Mutating a minibinder against UPF0102 protein GXX51_04460

The target is the bacterial UPF0102 protein GXX51_04460.

Target sequence: MTASSKNLGAQGEELAARYLSACGYVILERNYRSPGGEIDIIAQDGAATCFIEVKTRRSLAYGQPGEHITREKRRRIIRSAISYLSKRGAAAATRACRFDVVYVIFDGATPGDEPRIELVRNAFTL

Starting binder, 74 residues: QKKSEKVEKIIKEAKDKLEKMRKSEDYDEEEFFDLFEETMEELEEEFEEEGLSEEEQQAFLSMFTLAVFDAAAQ

Modelled complex:
């Protein structure tokens, strides 16, 4: 693992946040931390509060968007979402909550060496 | 859904307990999360016992997720 792997992750998260904003999401929090885990981005998409995982990849060996999120990872994200909601509250008790994934792929396949960004809405449930 | 009344009961009882915890002056986020985890285990066991399809399981997990988040946001 090179030192640039940490920089790539930070770059990927920043690109994801800008991409989400361009898609009409309103960013509420970034790098939300709780005792049980972290959430990369929390954002509003219309009436839905979205808990968003950012996956940054360098290799063409990584294939398809929608790669499995392990059960353990899903539980950690949900634990952090519970913490967020208990501290920030929701505007309404019926506000929809959703889990999205943004893939940021630095594989050189796009013109100008720009990363390819793919948003998967509603990528997993419990 | 002619089956799964037990699953619905598990979810409703968990929701009620989570709401009471959240409103308590002694609210403890760790206890809230522990009940969530315990309920997940009960649901998984009941899903397996009833032989629910993945689609049926997802529907109930969505229902439980809404209940958990609604309780947490109180």
């Amino acid at each position: 693992m090179t030192a640039s792997s940490k920089n790539l992750g930070a770059q990927g998260e920043e690109l994801a946040a800008r991409y989400l904003s361009a898609c009409g999401y309103v960013i509420l929090e970034r790098n939300y931390r709780s005792p049980g885990g972290e959430i990369d981005i929390i954002a509003q998409d219309g009436a839905a509060t979205c808990f968003i995982e950012v996956k940054t990849r360098r290799s063409l060996a990584y294939g398809q968007p929608g790669e499995h999120i392990t059960r353990e990872k899903r539980r950690r994200i949900i634990r952090s979402a519970i913490s967020y909601l208990s501290k920030r509250g929701a505007a309404a008790a019926t506000r929809a909550c959703r889990f999205d994934v943004v893939y940021v792929i630095f594989d050189g396949a796009t013109p100008g060496d720009e990363p390819r960004i793919e948003l998967v809405r509603n990528a997993f449930t419990l | 859904q002619k089956k799964s009344e037990k699953v619905e009961k598990i979810i409703k009882e968990a929701k009620d307990k989570l709401e009471k915890m959240r409103k308590s002056e002694d609210y403890d986020e760790e206890e809230f999360f522990d009940l969530f985890e315990e309920t997940m285990e009960e649901l998984e066991e009941e899903f397996e016992e009833e032989g629910l399809s993945e689609e049926e399981q997802q529907a109930f997990l969505s229902m439980f997720t809404l209940a958990v988040f609604d309780a947490a946001a109180q």

All structures and outcomes here are computed, not measured: each complex is predicted and then scored where the two proteins meet.

1. What does E37D + F69L do to the starting binder? Glu37, in binder helix 2, forms a salt bridge with target Arg75. Phe69, in helix 3, lies against target Ile78, Ala81, Ile82, Leu85, Cys97 and Phe99. Result: The pair is expected to help, and this design becomes the running best. Asp37 pairs with target Arg79 instead, and binder Phe36 also gains contact with that arginine. Leu69 gives up Ile78 and Ile82 but keeps the rest of the hydrophobic patch. A smaller side chain may sit there more comfortably, though this design cannot divide the credit between the mutations.

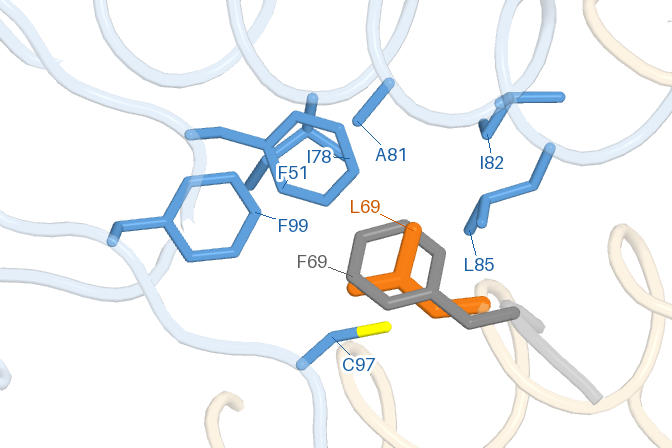
F69L among target Ile78, Ala81, Ile82, Leu85, Cys97 and Phe99, with the old side chain gray, the new one orange and the target's residues blue. Each close-up shows one of several predicted models, with close polar atoms joined by dashes; the discussion ignores those that don't recur across predictions.

2. How does S62L fare on the running best? Ser62, in binder helix 3, makes a hydrogen bond to target Thr125. Result: The design is far inferior by the score and is dropped. The prediction yields no reliable placement of the binder, so there are no new contacts to inspect. Leucine cannot make serine's side-chain hydrogen bond and needs more room, which may matter in this version of the binder, but the cause is uncertain.

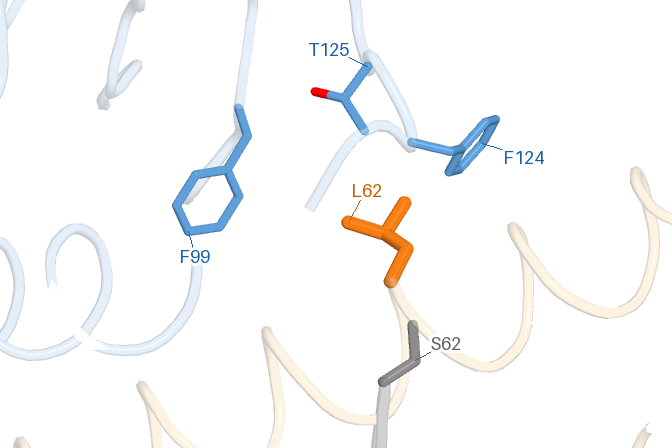
S62L shown with target Phe99, Phe124 and Thr125.

3. What follows from E29F + F33V, both in binder helix 2? Glu29 touches and hydrogen-bonds to target Ser83, while Phe33 rests on target Arg79 and Ile82. Result: The score is essentially unchanged, and the running best stays. Phe29 contacts Ile82 and Ser83, and Val33 reaches only Arg79. Binder Phe36 loses target Arg79 and Leu126, and binder Met40 also loses Leu126. The new ring may make up for the smaller valine by covering Ile82 in its place.

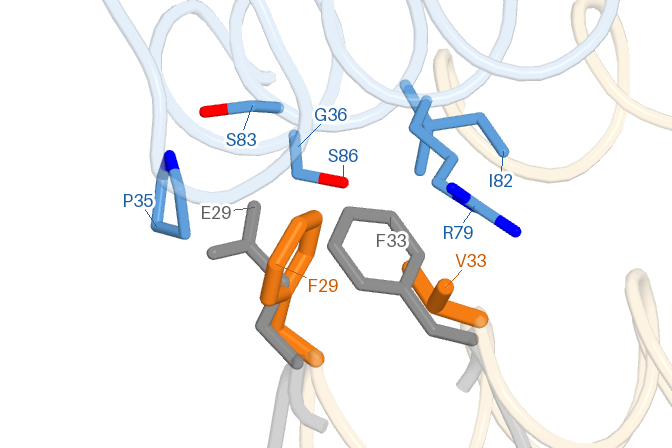
E29F + F33V beside target Arg79, Ile82, Ser83 and Ser86.

4. How does the design respond to E44Y? Glu44, in binder helix 2, has a salt bridge with target Arg75. Result: It comes out about level with the running best and is not kept. Tyr44 leans on target Arg71, and binder Asp37 picks up a bridge to Arg75. Binder Met40 loses contact with Arg75, and both it and Phe36 leave target Leu126. The charge at 44 seems dispensable, perhaps because another acid can serve the same arginine.

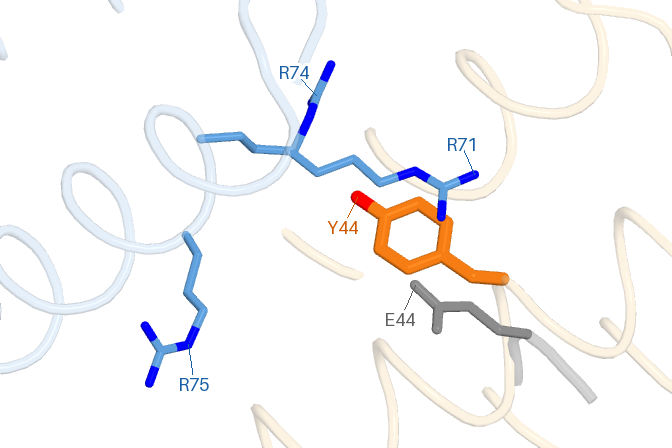
E44Y near target Arg71, Arg74 and Arg75.

5. What is the effect of Y27F? Tyr27 lies in the binder loop before helix 2 and touches target Ser86. Result: The mutation is expected to hurt, so tyrosine stays. Phe27 still touches Ser86, but binder Phe36 and Met40 lose target Leu126. The only chemical difference is the hydroxyl, which may suit the polar serine or steady the loop. The contacts at 27 do not themselves explain the decline.

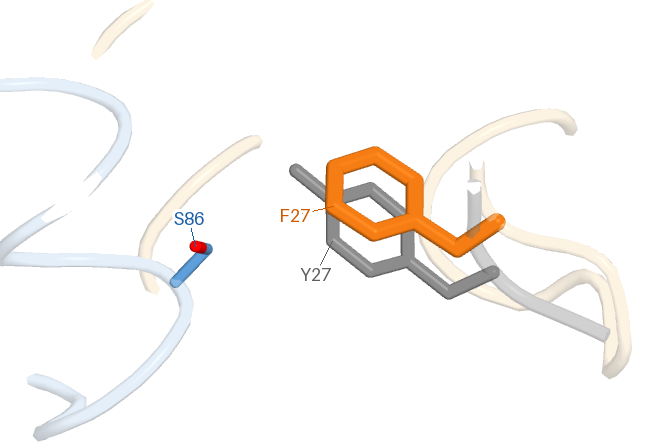
Y27F next to target Ser86.

6. Where does F33I + L66F leave the design? Phe33, in binder helix 2, covers target Arg79 and Ile82. Leu66, in helix 3, only grazes Cys97 on a target strand. Result: Superior by the score, this design takes over as the running best. Ile33 keeps both contacts, and Phe66 still only grazes Cys97. The gains lie elsewhere: binder Glu29 bridges to target Lys87, binder Phe36 reaches target Ile82, and binder Ala73 meets target Arg95. The binder may be settling more closely as a whole, but neither mutation can be credited alone.

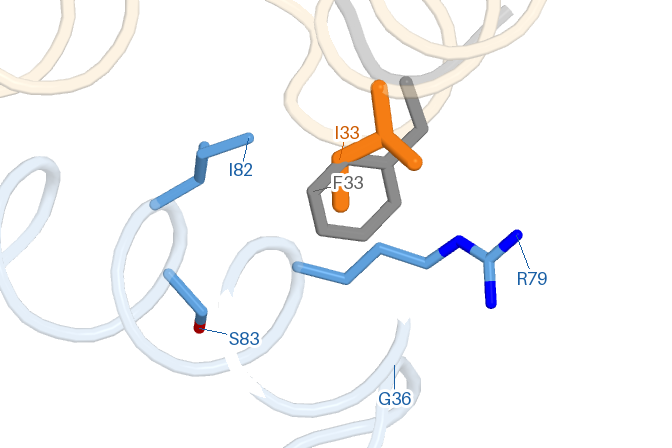
F33I with target Arg79, Ile82 and Ser83.

7. What does R22T + Q58F bring? Arg22, in binder helix 1, hydrogen-bonds to the backbone of target Ser86. Gln58, in helix 3, is in marginal contact with target Arg71, Arg74, Thr125 and Leu126. Result: The pair is inferior by the score and is set aside. Thr22 has no lasting contact with the target, Phe58 lies on Thr125, and binder Ala73 loses target Arg95. Threonine is probably too short to replace arginine's hydrogen bond, and a ring may be a poor match for the partly charged surroundings of 58. Either could be responsible.

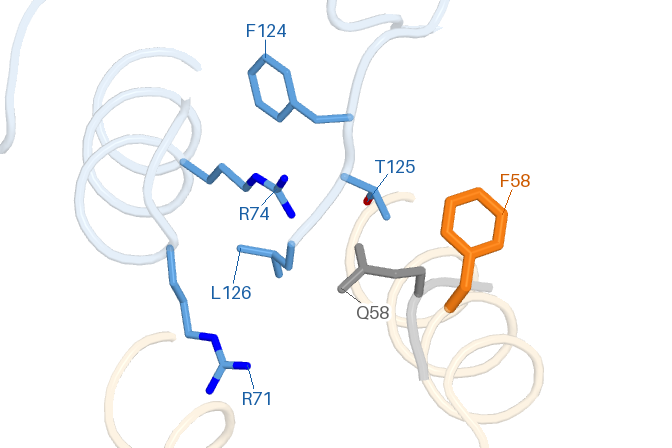
Q58F among target Arg71, Arg74, Phe124, Thr125 and Leu126.

8. What does S62L do now that the running best carries Ile33 and Phe66? Here binder Ser62 has no hydrogen bond to target Thr125 and just brushes target Arg74. Result: The mutation is expected to help, and it joins the running best. Leu62 nestles against target Phe124 and Thr125. Target Arg75 gains contact with binder Phe36 and a backbone hydrogen bond with binder Asp37, while losing its bridge to binder Glu44. The contrast with design 2 suggests that context decides: with serine's hydrogen bond already gone, leucine can add nonpolar contact at little cost.

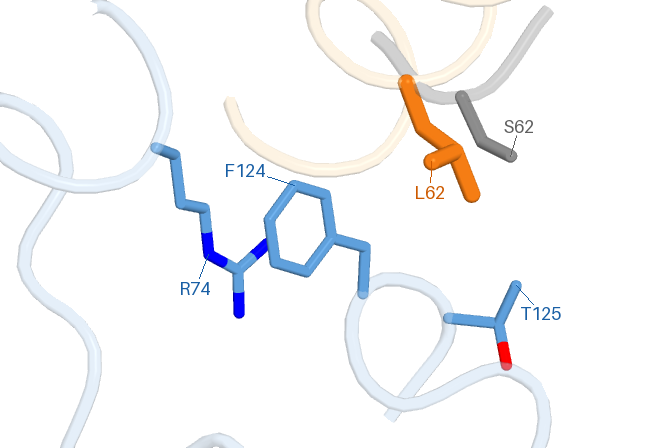
S62L beside target Arg74, Phe124 and Thr125.

9. How does E29L compare? Glu29, in binder helix 2, touches and hydrogen-bonds to target Ser83 and forms a salt bridge with target Lys87. Result: The score hardly moves, and Glu29 is retained. Leu29 still touches Ser83 but makes neither polar bond. Binder Gln57 and Gln74 lose their packing against target Arg71 and Arg95, respectively. Together with design 3, this suggests that the polar bonds at 29 add little net benefit, perhaps because water competes for them.

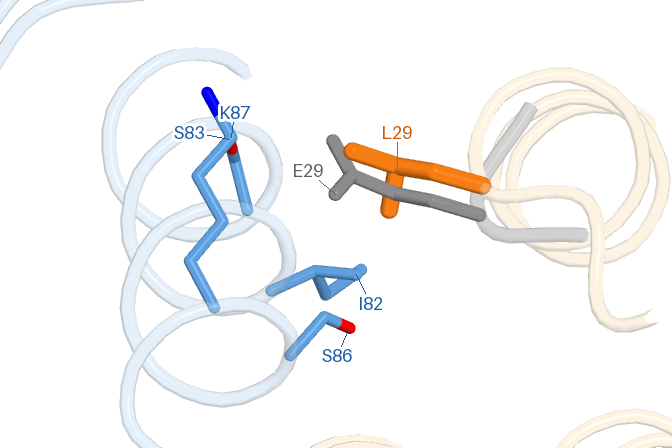
E29L near target Ile82, Ser83, Ser86 and Lys87.

10. What happens with E41N? Glu41, in binder helix 2, is salt-bridged to target Arg75. Result: No real difference is expected, and the running best stands. Asn41 hydrogen-bonds to the same arginine, while binder Gln74 slips off target Arg95. A neutral polar partner appears to be enough here, possibly because binder Asp37 also offers Arg75 a negative charge.

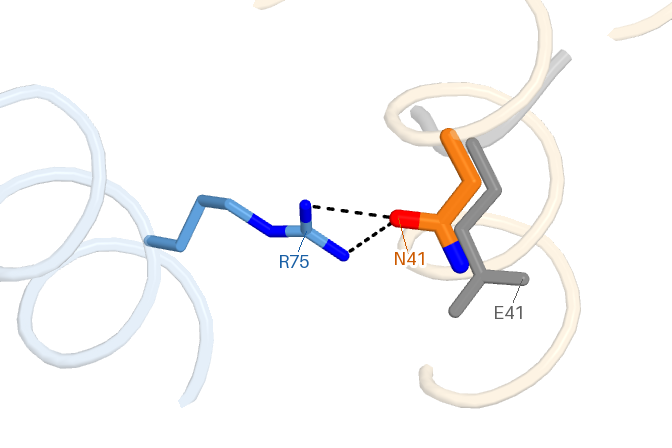
E41N with target Arg75.

11. What does L69F, a return to the starting residue, do? Leu69, in binder helix 3, sits against Ala81 and Leu85 on a target helix and Cys97 and Phe99 on a target strand. Result: It is expected to hurt a great deal, and leucine stays. Phe69 keeps those contacts and adds target Ile78 and Ile82. However, binder Asp37 loses both its salt bridge and its backbone hydrogen bond to target Arg75, and binder Gln57 loses its packing on target Arg71, although binder Glu44 regains Arg75. The ring may be too bulky for the patch, shifting the binder at the expense of distant contacts. This single mutation shows that leucine is favored in this background, even though phenylalanine touches more.

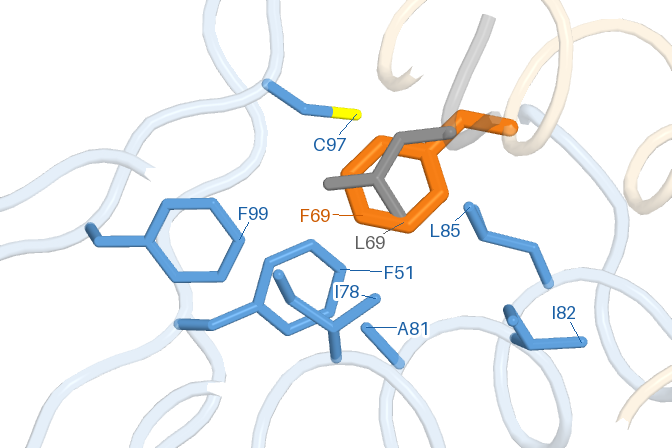
L69F among target Phe51, Ile78, Ala81, Ile82, Leu85, Cys97 and Phe99.

12. What comes of E41I + F66K? Glu41, in binder helix 2, pairs with target Arg75, and Phe66, in helix 3, now rests on target Phe99. Result: By the score the design is inferior, so neither mutation is kept. Ile41 scarcely reaches Arg75, and Lys66 finds no stable partner on the target. As in design 11, binder Asp37 loses its bonds to Arg75, binder Gln57 loses its packing on target Arg71, and binder Glu44 bridges to Arg75. Isoleucine offers an arginine no polar bond, and lysine is a poor substitute for an aromatic contact, so both may contribute.

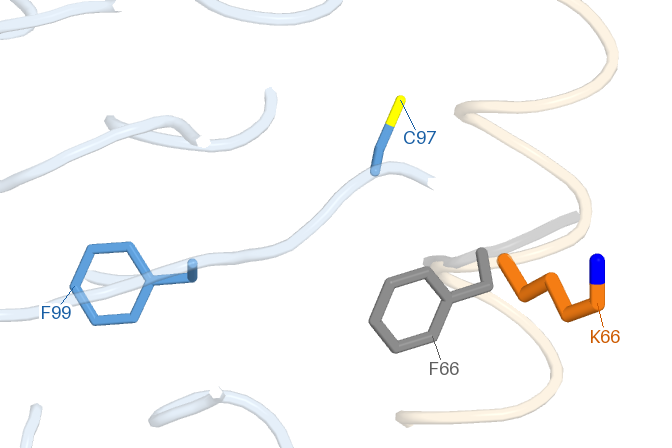
F66K beside target Cys97 and Phe99.

13. How does E41D fare? It shortens by one carbon the binder side chain that forms a salt bridge with target Arg75. Result: The design is on a par with the running best, which keeps Glu41. Asp41 preserves the bridge, and binder Gln74 loses target Arg95. Glutamate, aspartate and asparagine all perform similarly here, probably because the long, flexible arginine can adjust to any of them.

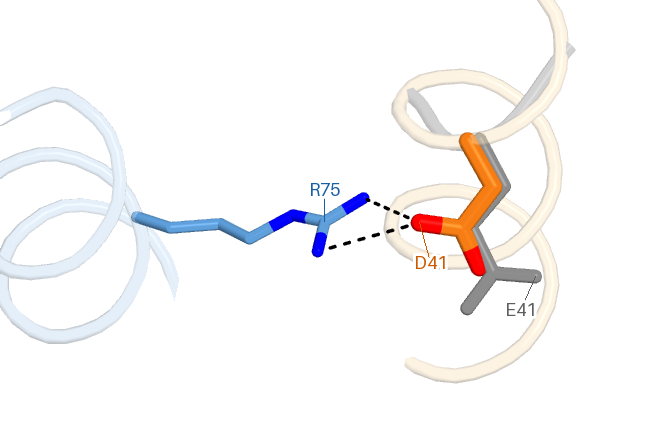
E41D with target Arg75.

14. What is the effect of T65A? Thr65, in binder helix 3, lies against target Ile78 and Phe99. Result: Alanine is expected to hurt and is not adopted. Ala65 makes only slight contact with Ile78 and none with Phe99, and binder Gln74 loses target Arg95. Although alanine generally favors helices, it probably leaves unfilled the space that threonine's branched side chain occupies.

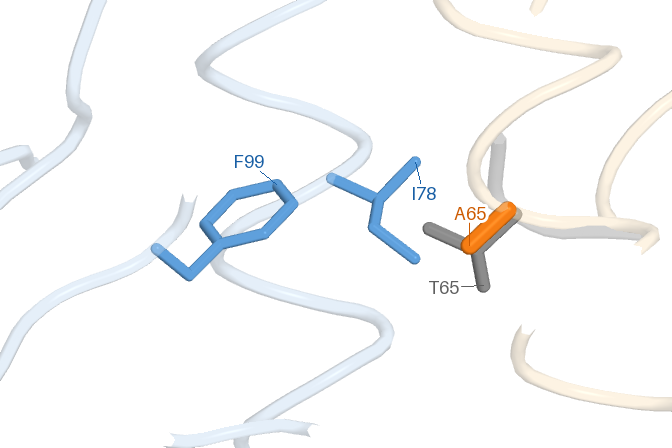
T65A with target Ile78 and Phe99.

15. What does D37P do? Asp37, within binder helix 2, forms salt bridges with target Arg75 and Arg79, plus a backbone hydrogen bond with Arg75. Result: The design is far inferior by the score, and Asp37 remains. No dependable bound arrangement is predicted. Proline removes the charge and lacks the amide hydrogen that a helix needs for its own hydrogen bonds, so it may both abandon the arginines and distort helix 2.

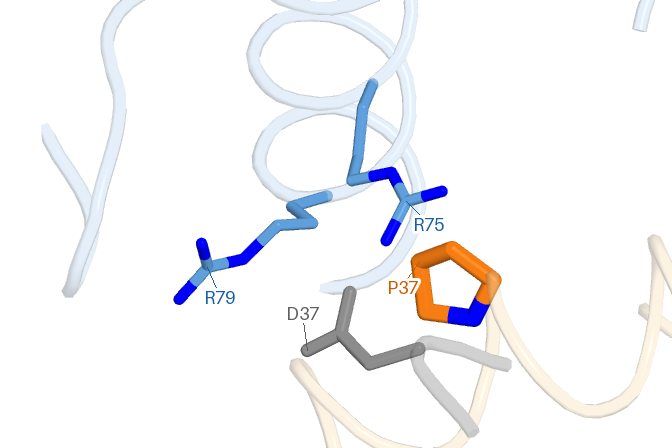
D37P near target Arg75 and Arg79.

16. How does D37W + L62Y turn out? Asp37, in binder helix 2, holds target Arg75 and Arg79, while Leu62, in helix 3, contacts target Phe124 and Thr125. Result: The pair is expected to hurt badly and is discarded. Trp37 lies against both arginines without salt bridges, and Tyr62 keeps only Thr125. Binder Phe36 loses both arginines, and Arg75 trades binder Glu41 for Glu44. The larger rings may crowd out the earlier contacts, but their separate effects are unknown.

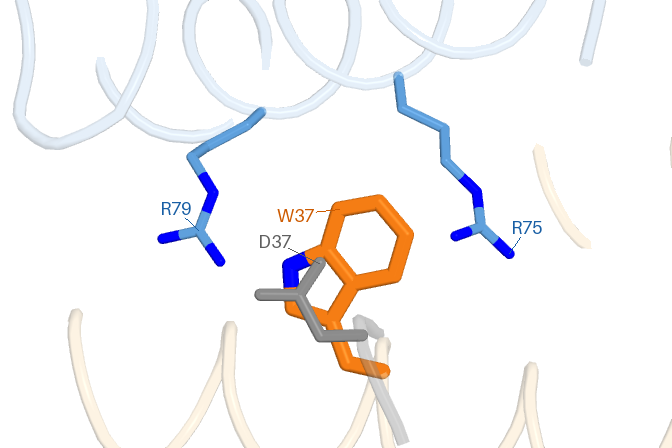
D37W with target Arg75 and Arg79.

The best design overall is design 8, which carries F33I + E37D + S62L + L66F + F69L. It is far superior to the start by the score, and its interface is predicted with confidence.

Final binder: QKKSEKVEKIIKEAKDKLEKMRKSEDYDEEEFIDLFDETMEELEEEFEEEGLSEEEQQAFLLMFTFAVLDAAAQ

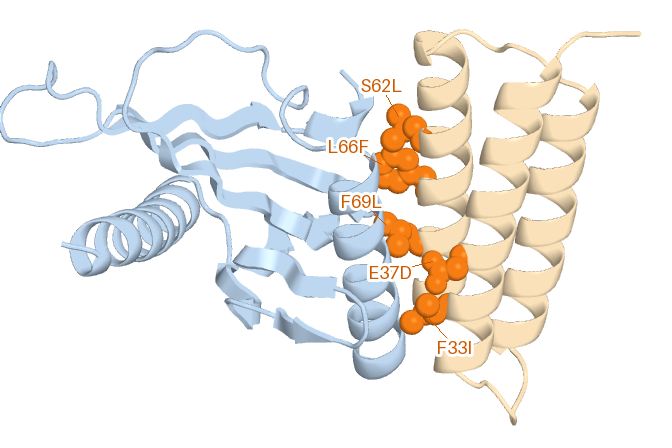
The whole final complex, with the target pale blue, the binder pale orange and the side chains that differ from the start as orange spheres.

The predictions favor a binder whose helix 3 fits snugly over the target's hydrophobic patch. That means leucine rather than phenylalanine at binder position 69, against target Ala81, Leu85, Cys97 and Phe99, and threonine rather than alanine at 65, against target Ile78 and Phe99. Binder Phe66 also meets Phe99, though its benefit is never isolated. Leucine at 62 suits target Phe124 and Thr125, but is favored only in the background containing Ile33 and Phe66.

Along binder helix 2, the favored design places nonpolar Phe32, Ile33 and Phe36 on target Ile82, and an aspartate at 37 against target Arg75 and Arg79. Binder position 41 accepts an acid or asparagine facing Arg75, and 29 and 44 tolerate the uncharged replacements tried. In the loop, Tyr27 is preferred to phenylalanine and hydrogen-bonds to target Ser86 in the final model.

The predictions argue against proline at 37, extra bulk at 69 and a smaller side chain at 65. They also disfavor, as pairs, large rings at 37 and 62, isoleucine at 41 with lysine at 66, and threonine at 22 with phenylalanine at 58. On this target, extra contacts at one position appear to be a poor trade when they disturb the fit elsewhere.